Engineer: The target is a DUF2487 family protein from Priestia: MLKWNSSDVGIYLAQKEYIDTIIIPLHAVNFVDEVKKNSFLWENLIAITNEIEHRFKGRVMLCPPFTYHSKEPSVTARLEQWIEDFYDGEAKHILFLTSDKAWQQEQVKGSVVFVPFEMQETEKGKKEAIMIQVEKVTKSLLGMWK

The starting design is a 75-residue minibinder: DDALLLEEINSSAAKAGRYSRTGNRELAKAYLARLREALARARRNPALYRRYSEFFAFIEKRERGVGRALYGESS

In silico complex, binder last:
């Protein structure tokens, strides 16, 4: 598993020629409006990224989530430092994963994959919705690597 | 399904590399063999191989590296 912990980071640094793809989850938080929906989107984002990292371990590194307040100004400028660090660190590809529609209009150096989530009544429905998004992200990664 | 085959190929290559590097030669050999079998299946579909040419070039570079480490193969 290649996640942001000291052991996995050591593997990443030793194998940058093979671990060339960075996944950066992007999550807006707000502690006043629609807090339950926001936490639900967070749970889905984590589930999707964990499954993707599991499927493509050995080529992808899962970055810590880039978390920001929904009203935070200049979020894109702050993200650009993270992007620059990874490209300076010889990453070939960056994939951003988000349920925040604001990113659909932003120009960032990398691929943005939007993973919308509808509230589900059942655990089965939630699992199926997550897997649909996992397949969407999988197709994007494979397309990136063509 | 093409995506499932490409996932299998990536996973086998990564595991072969990992076990080779950590000194587990028996698992490294097993995953290299699985990788080579999956690549043979992919080669029976030239359109797939052409469509994902950079993916396969990346994988084959990794395959050659593991082959050199385990068996002294020429690149």

Where does it sit?

Analyst: Its first helix lies against target Arg55, Phe56 and Gly58, reaching Gln15 and Leu142 at either end. Its third helix meets target Tyr18, Arg59, Trp145 and Lys146. All structures and binding effects here are computed predictions, not experimental measurements.

Engineer: What does R21Q do in the first helix?

Analyst: Predicted affinity holds level, so the starting design remains the parent, the best so far. Glutamine still touches target Gln15 but loses arginine's hydrogen bond to it. Binder Arg62 picks up a bond to that residue, which may compensate.

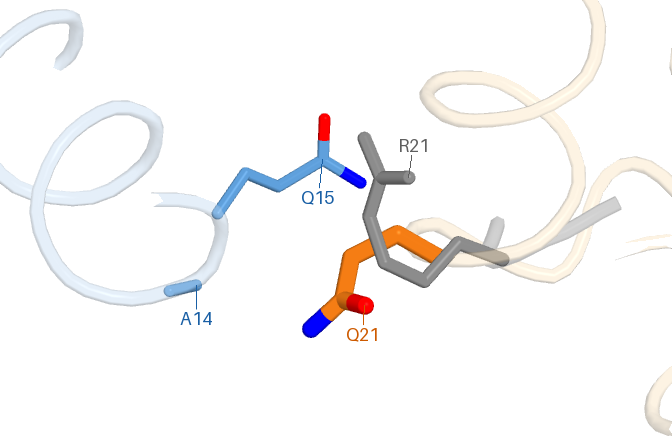
R21Q beside target Ala14 and Gln15, with the old side chain gray, the new one orange and target residues blue. Here and below, any dashes link polar atoms that lie close in one sampled model; a bond that most other predictions lack is treated as absent in the text.

Engineer: And L6R with F58Y?

Analyst: Predicted affinity falls sharply. In the parent, Leu6 rests on target Leu142, and Phe58 on target Tyr18 and Arg59. The candidate cannot be placed reliably. Putting a charge into a hydrophobic contact is a plausible cause, but the swaps are not separated.

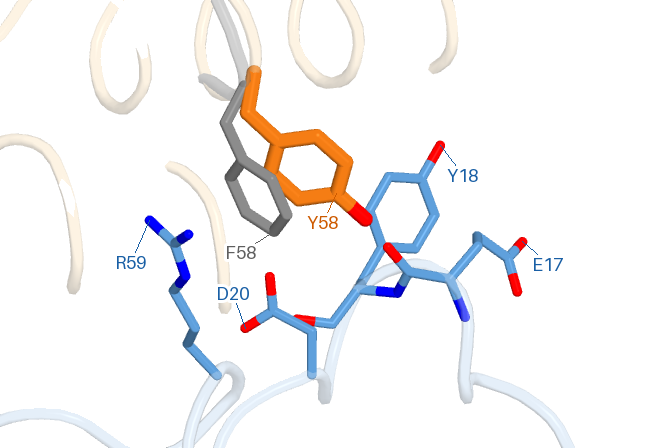
F58Y laid onto the parent's pose, near target Tyr18, Asp20 and Arg59.

Engineer: How does E54L fare in the third helix?

Analyst: Predicted affinity falls. Either side chain touches target Lys146, while binder Arg21 loses its hydrogen bond to target Gln15. The local contacts offer no clear explanation.

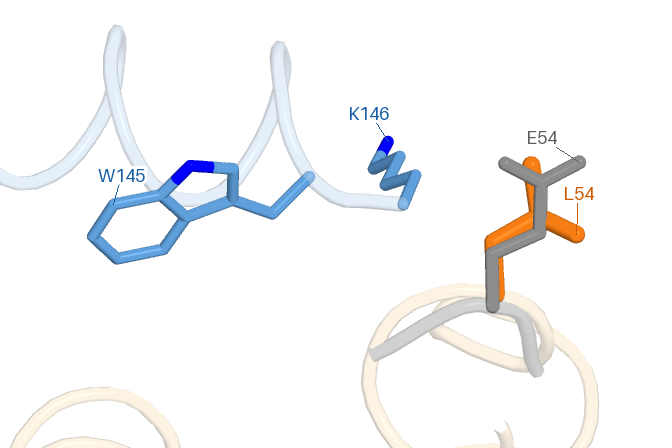
E54L beside target Trp145 and Lys146.

Engineer: What about E7W in the first helix?

Analyst: Predicted affinity falls here too. Tryptophan keeps contact with target Arg55 and Phe56 and bonds to the Arg55 backbone. That apparently cannot replace glutamate's salt bridge to the positive side chain.

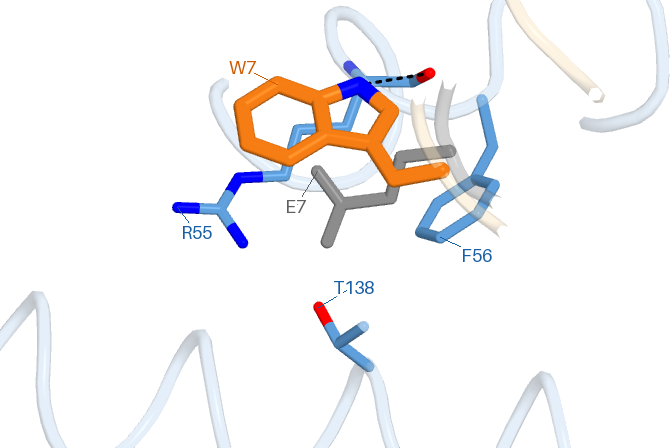
E7W with target Arg55, Phe56 and Thr138.

Engineer: Suppose N10D and A14R come together.

Analyst: There is a steep fall in predicted affinity, with no dependable pose. The parent's Asn10 only grazes the target around Phe56, and its Ala14 sits against target Gly58. A long, positive arginine may fit poorly between target Lys57 and Arg59, though either swap could be responsible.

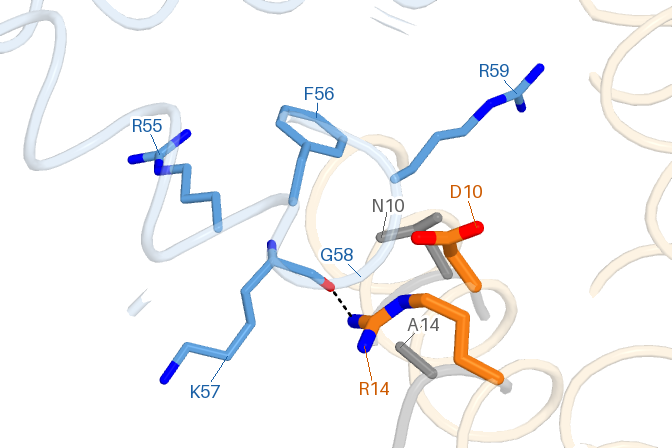
A14R and N10D along target Arg55 through Arg59.

Engineer: What happens with R18F and G65S?

Analyst: Predicted affinity rises, and this candidate becomes the parent. In the first helix, Arg18 has no lasting contact, whereas Phe18 nestles against target Leu2, Ile11, Lys57 and Gly58. A ring plausibly suits that partly hydrophobic patch. Binder Ser65 merely brushes target Tyr18, but its share is unknown. Other contacts shift too: binder Ser11 gains a hydrogen bond to the target Arg55 backbone, and binder Asn10 reaches target Trp145.

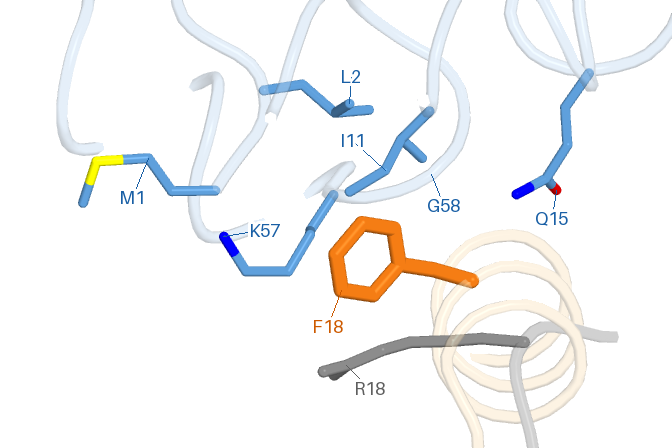
R18F among target Leu2, Ile11, Lys57 and Gly58.

Engineer: On that parent, what do E7K and R21K do?

Analyst: Predicted affinity falls. Binder Lys21 preserves the contact with target Gln15. Binder Lys7 forms a salt bridge with target Glu135, but gives up the one with target Arg55 and now faces it with a like charge. That trade seems unfavorable, although it is not isolated.

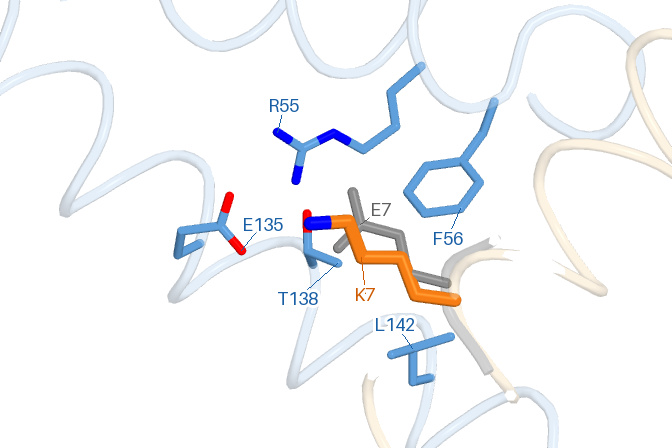
E7K with target Arg55, Glu135 and Thr138.

Engineer: And F18P?

Analyst: Modelled affinity falls. Proline loses the ring's contacts with target Leu2, Ile11, Lys57 and Gly58, and may distort the helix. Since binder Ser65 stays, this suggests position 18 matters in its own right.

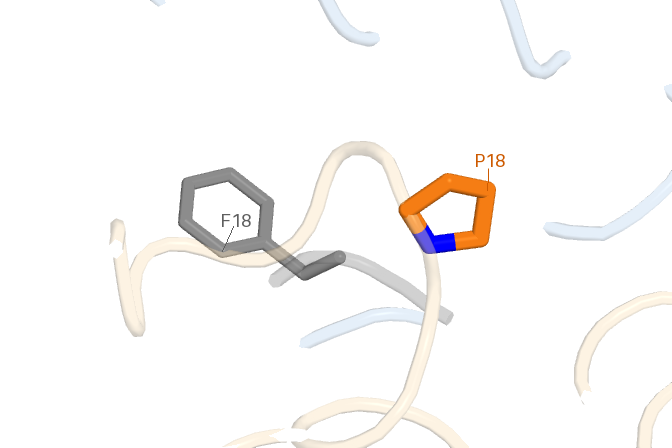
F18P, with the parent binder laid onto the new pose.

Engineer: What does N10Y give?

Analyst: A large fall in predicted affinity. The parent's Asn10 lies against target Phe56 and Trp145, while the candidate has no trustworthy placement. Despite those aromatic neighbors, there may be too little room for a ring.

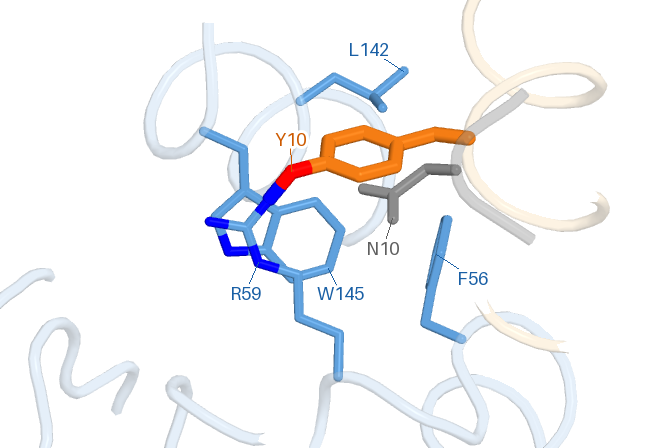
N10Y near target Phe56, Leu142 and Trp145.

Engineer: How about A14G with K15R?

Analyst: Predicted affinity rises, and both swaps carry forward. Glycine gives up alanine's packing against target Gly58 and Arg59. Binder Arg15 keeps lysine's backbone hydrogen bond with target Lys57 and adds bonds to the side chain and backbone of target His54. Those bonds, or extra room beside the loop, could explain the gain.

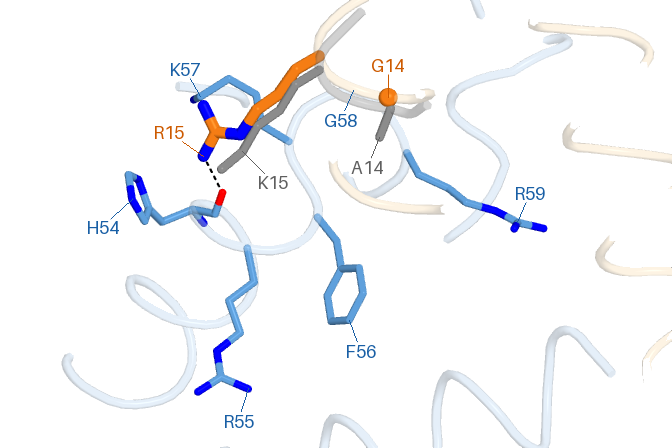
K15R and A14G along target His54 through Arg59.

Engineer: What follows from N10F and S53Q?

Analyst: Predicted affinity falls heavily. Binder Phe10 touches target Phe56 and Leu142 but leaves Trp145, and hydrogen bonds to the backbones of target Arg55 and Lys57 disappear. Binder position 53 hardly engages either way, so I suspect the ring displaces the first helix.

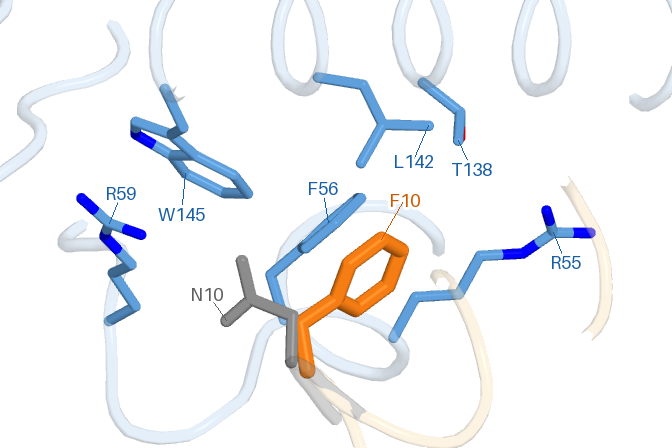
N10F with target Phe56, Leu142 and Trp145.

Engineer: And R15P with E54T?

Analyst: Again predicted affinity falls far. Binder Thr54 retains the parent's backbone bond with target Lys146, but Pro15 loses the bonds to target His54 and Lys57. Proline lacks an amide hydrogen and strains helices, making it the likelier cause.

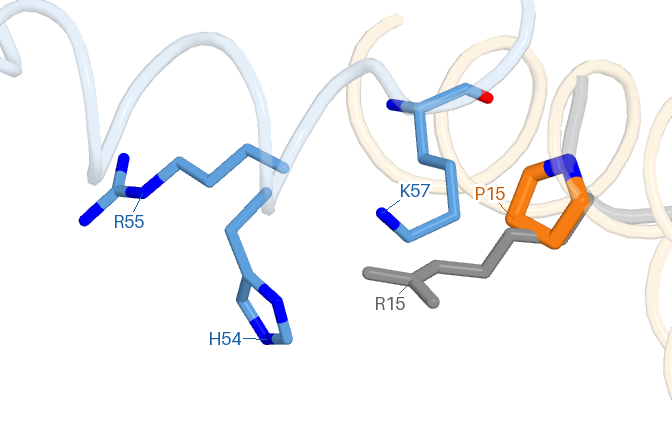
R15P beside target His54, Arg55 and Lys57.

Engineer: What about R15E with F55L?

Analyst: Predicted affinity falls. In the third helix, Leu55 keeps phenylalanine's contacts with target Trp145 and Lys146. Binder Glu15 still touches target Lys57 but makes none of arginine's hydrogen bonds, which may account for the loss.

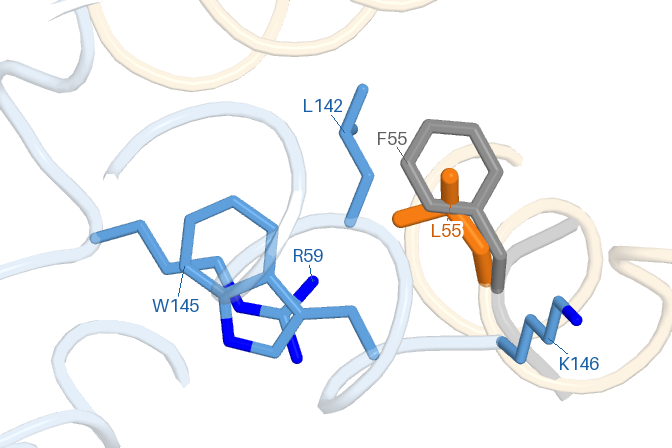
F55L near target Arg59, Trp145 and Lys146.

Engineer: And F55N alone?

Analyst: Predicted affinity rises, giving a new parent. Asparagine still lies against target Trp145 and Lys146, with its backbone bond moving from the former to the latter. It also hydrogen-bonds to target Arg59, as binder Asn10 now does. An amide oxygen can accept a bond from arginine, which probably makes it a better partner here than the ring.

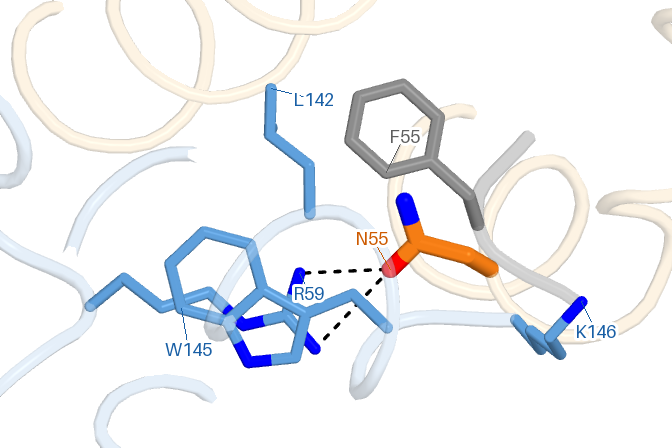
F55N near target Arg59, Trp145 and Lys146.

Engineer: How do S11D and Y52D compare with that?

Analyst: Predicted affinity falls. Binder Asp52 adds a salt bridge to target Lys146, which tyrosine only touches. However, Asp11 loses serine's bond to the target Arg55 backbone and its contact with target Phe56. Aspartate has no hydroxyl to donate that bond, and this may outweigh the new charge pair.

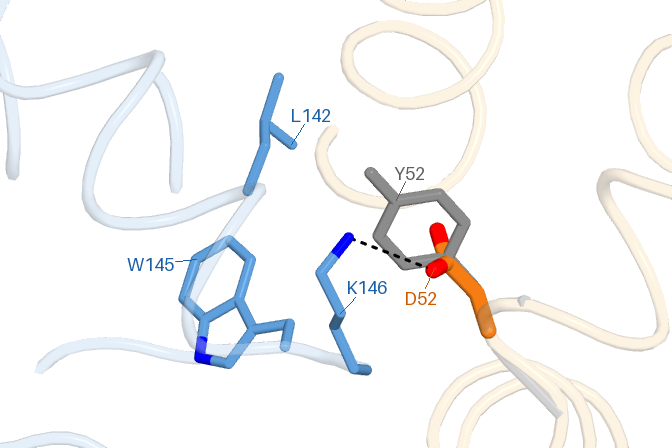
Y52D with target Leu142, Trp145 and Lys146.

Engineer: What if N10Y comes with S53W?

Analyst: Predicted affinity falls steeply. Binder Trp53 finds no stable contact, while Tyr10 exchanges the bond to target Arg59 for one to the target Trp145 backbone. Binder Leu6, Glu7 and Ser11 each lose packing, consistent with crowding along the first helix.

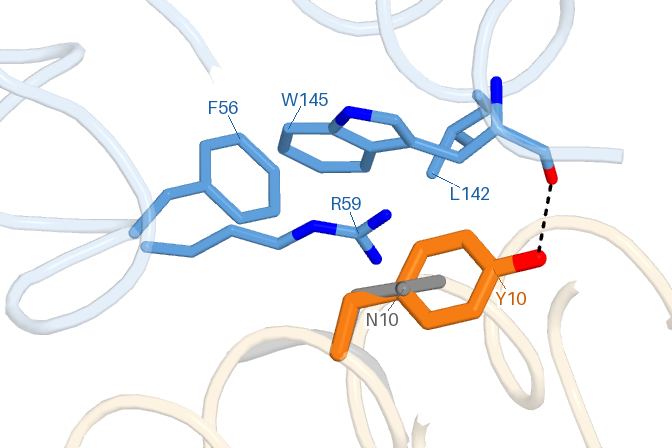
N10Y among target Phe56, Arg59, Leu142 and Trp145.

Engineer: And E7L with Y52W?

Analyst: Expected affinity falls. Binder Trp52 spreads beyond target Lys146 onto Leu142 and Gly143, but Leu7 loses the salt bridge to target Arg55 and the contact with target Thr138. Each candidate that replaces Glu7 does worse, which points to that bridge.

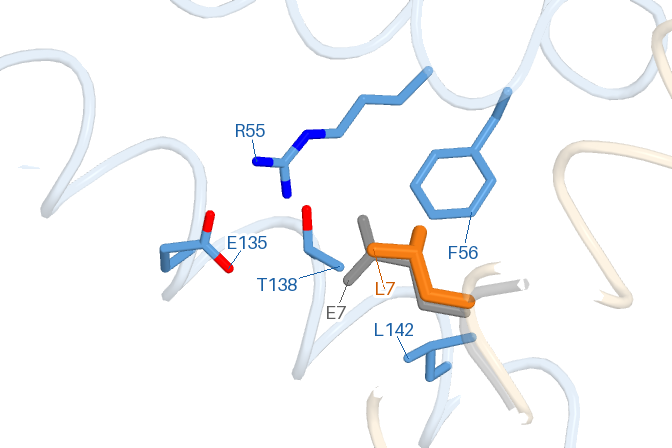
E7L beside target Arg55, Phe56 and Thr138.

Engineer: What do R15K and S53R do?

Analyst: Predicted affinity is essentially unchanged, and the parent stays. Binder Arg53, like serine, only skims target Lys146. Binder Lys15 loses the bonds to target His54, but keeps the backbone bond with target Lys57 and touches target Arg55. The histidine bonds therefore look dispensable, so the earlier gain cannot simply be credited to K15R.

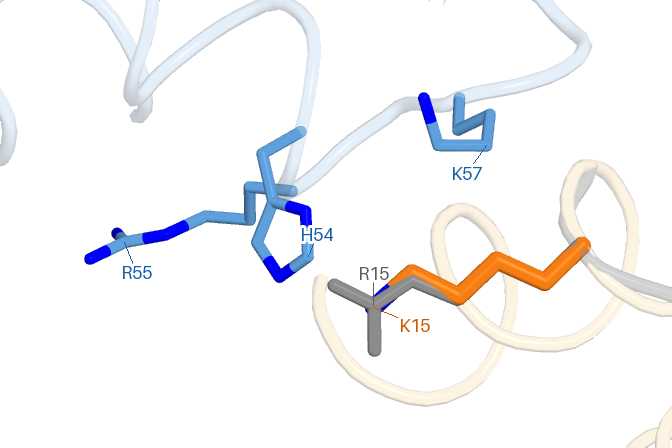
R15K beside target His54, Arg55 and Lys57.

Engineer: And N10W?

Analyst: Predicted affinity falls by a wide margin. Tryptophan keeps contact with target Phe56, Leu142 and Trp145 but loses the bond to Arg59. Binder Leu6, Glu7 and Ser11 again shed contacts, as though the bulk levers their helix away.

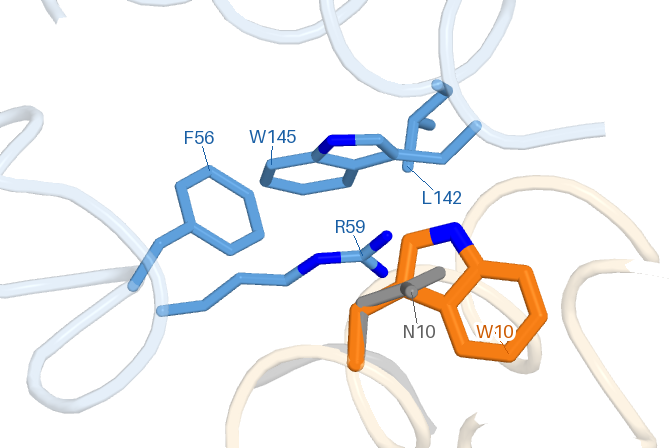
N10W among target Phe56, Arg59, Leu142 and Trp145.

Engineer: Which design is best overall?

Analyst: The one carrying A14G, K15R, R18F, F55N and G65S: DDALLLEEINSSAGRAGFYSRTGNRELAKAYLARLREALARARRNPALYRRYSENFAFIEKRERSVGRALYGESS

Its predicted affinity is far above the starting design's, and its interface is modelled with confidence.

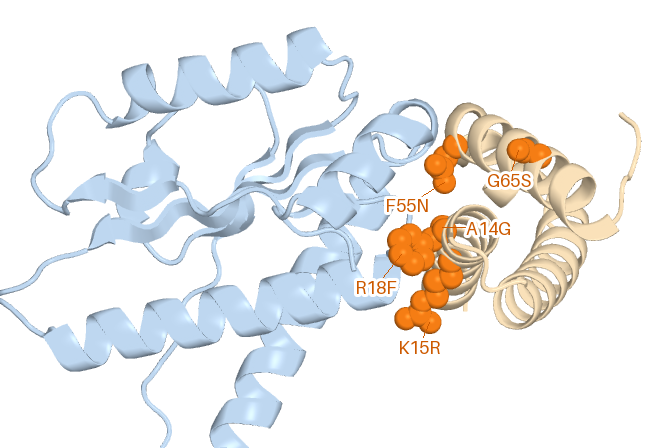
The final complex, with the target pale blue, the binder pale orange and side chains that differ from the start as orange spheres.

Engineer: So what does this target want from a binder?

Analyst: On the first helix, the predictions favor glutamate at 7 for target Arg55, a compact asparagine at 10 beside target Phe56, Arg59 and Trp145, and serine at 11 for the target Arg55 backbone. Position 15 appears to accept arginine or lysine, with glycine at 14, and position 18 favors phenylalanine against target Leu2 and Ile11.

On the third helix, they favor asparagine at 55 for target Arg59. Binder Leu6 and Phe58 also seem worth keeping for their packing, though they are only changed as a pair. The predictions argue against aromatic bulk at 10, proline at 15 or 18, and losing the negative charge at 7. More tentatively, they disfavor acidic side chains at 11 and 15.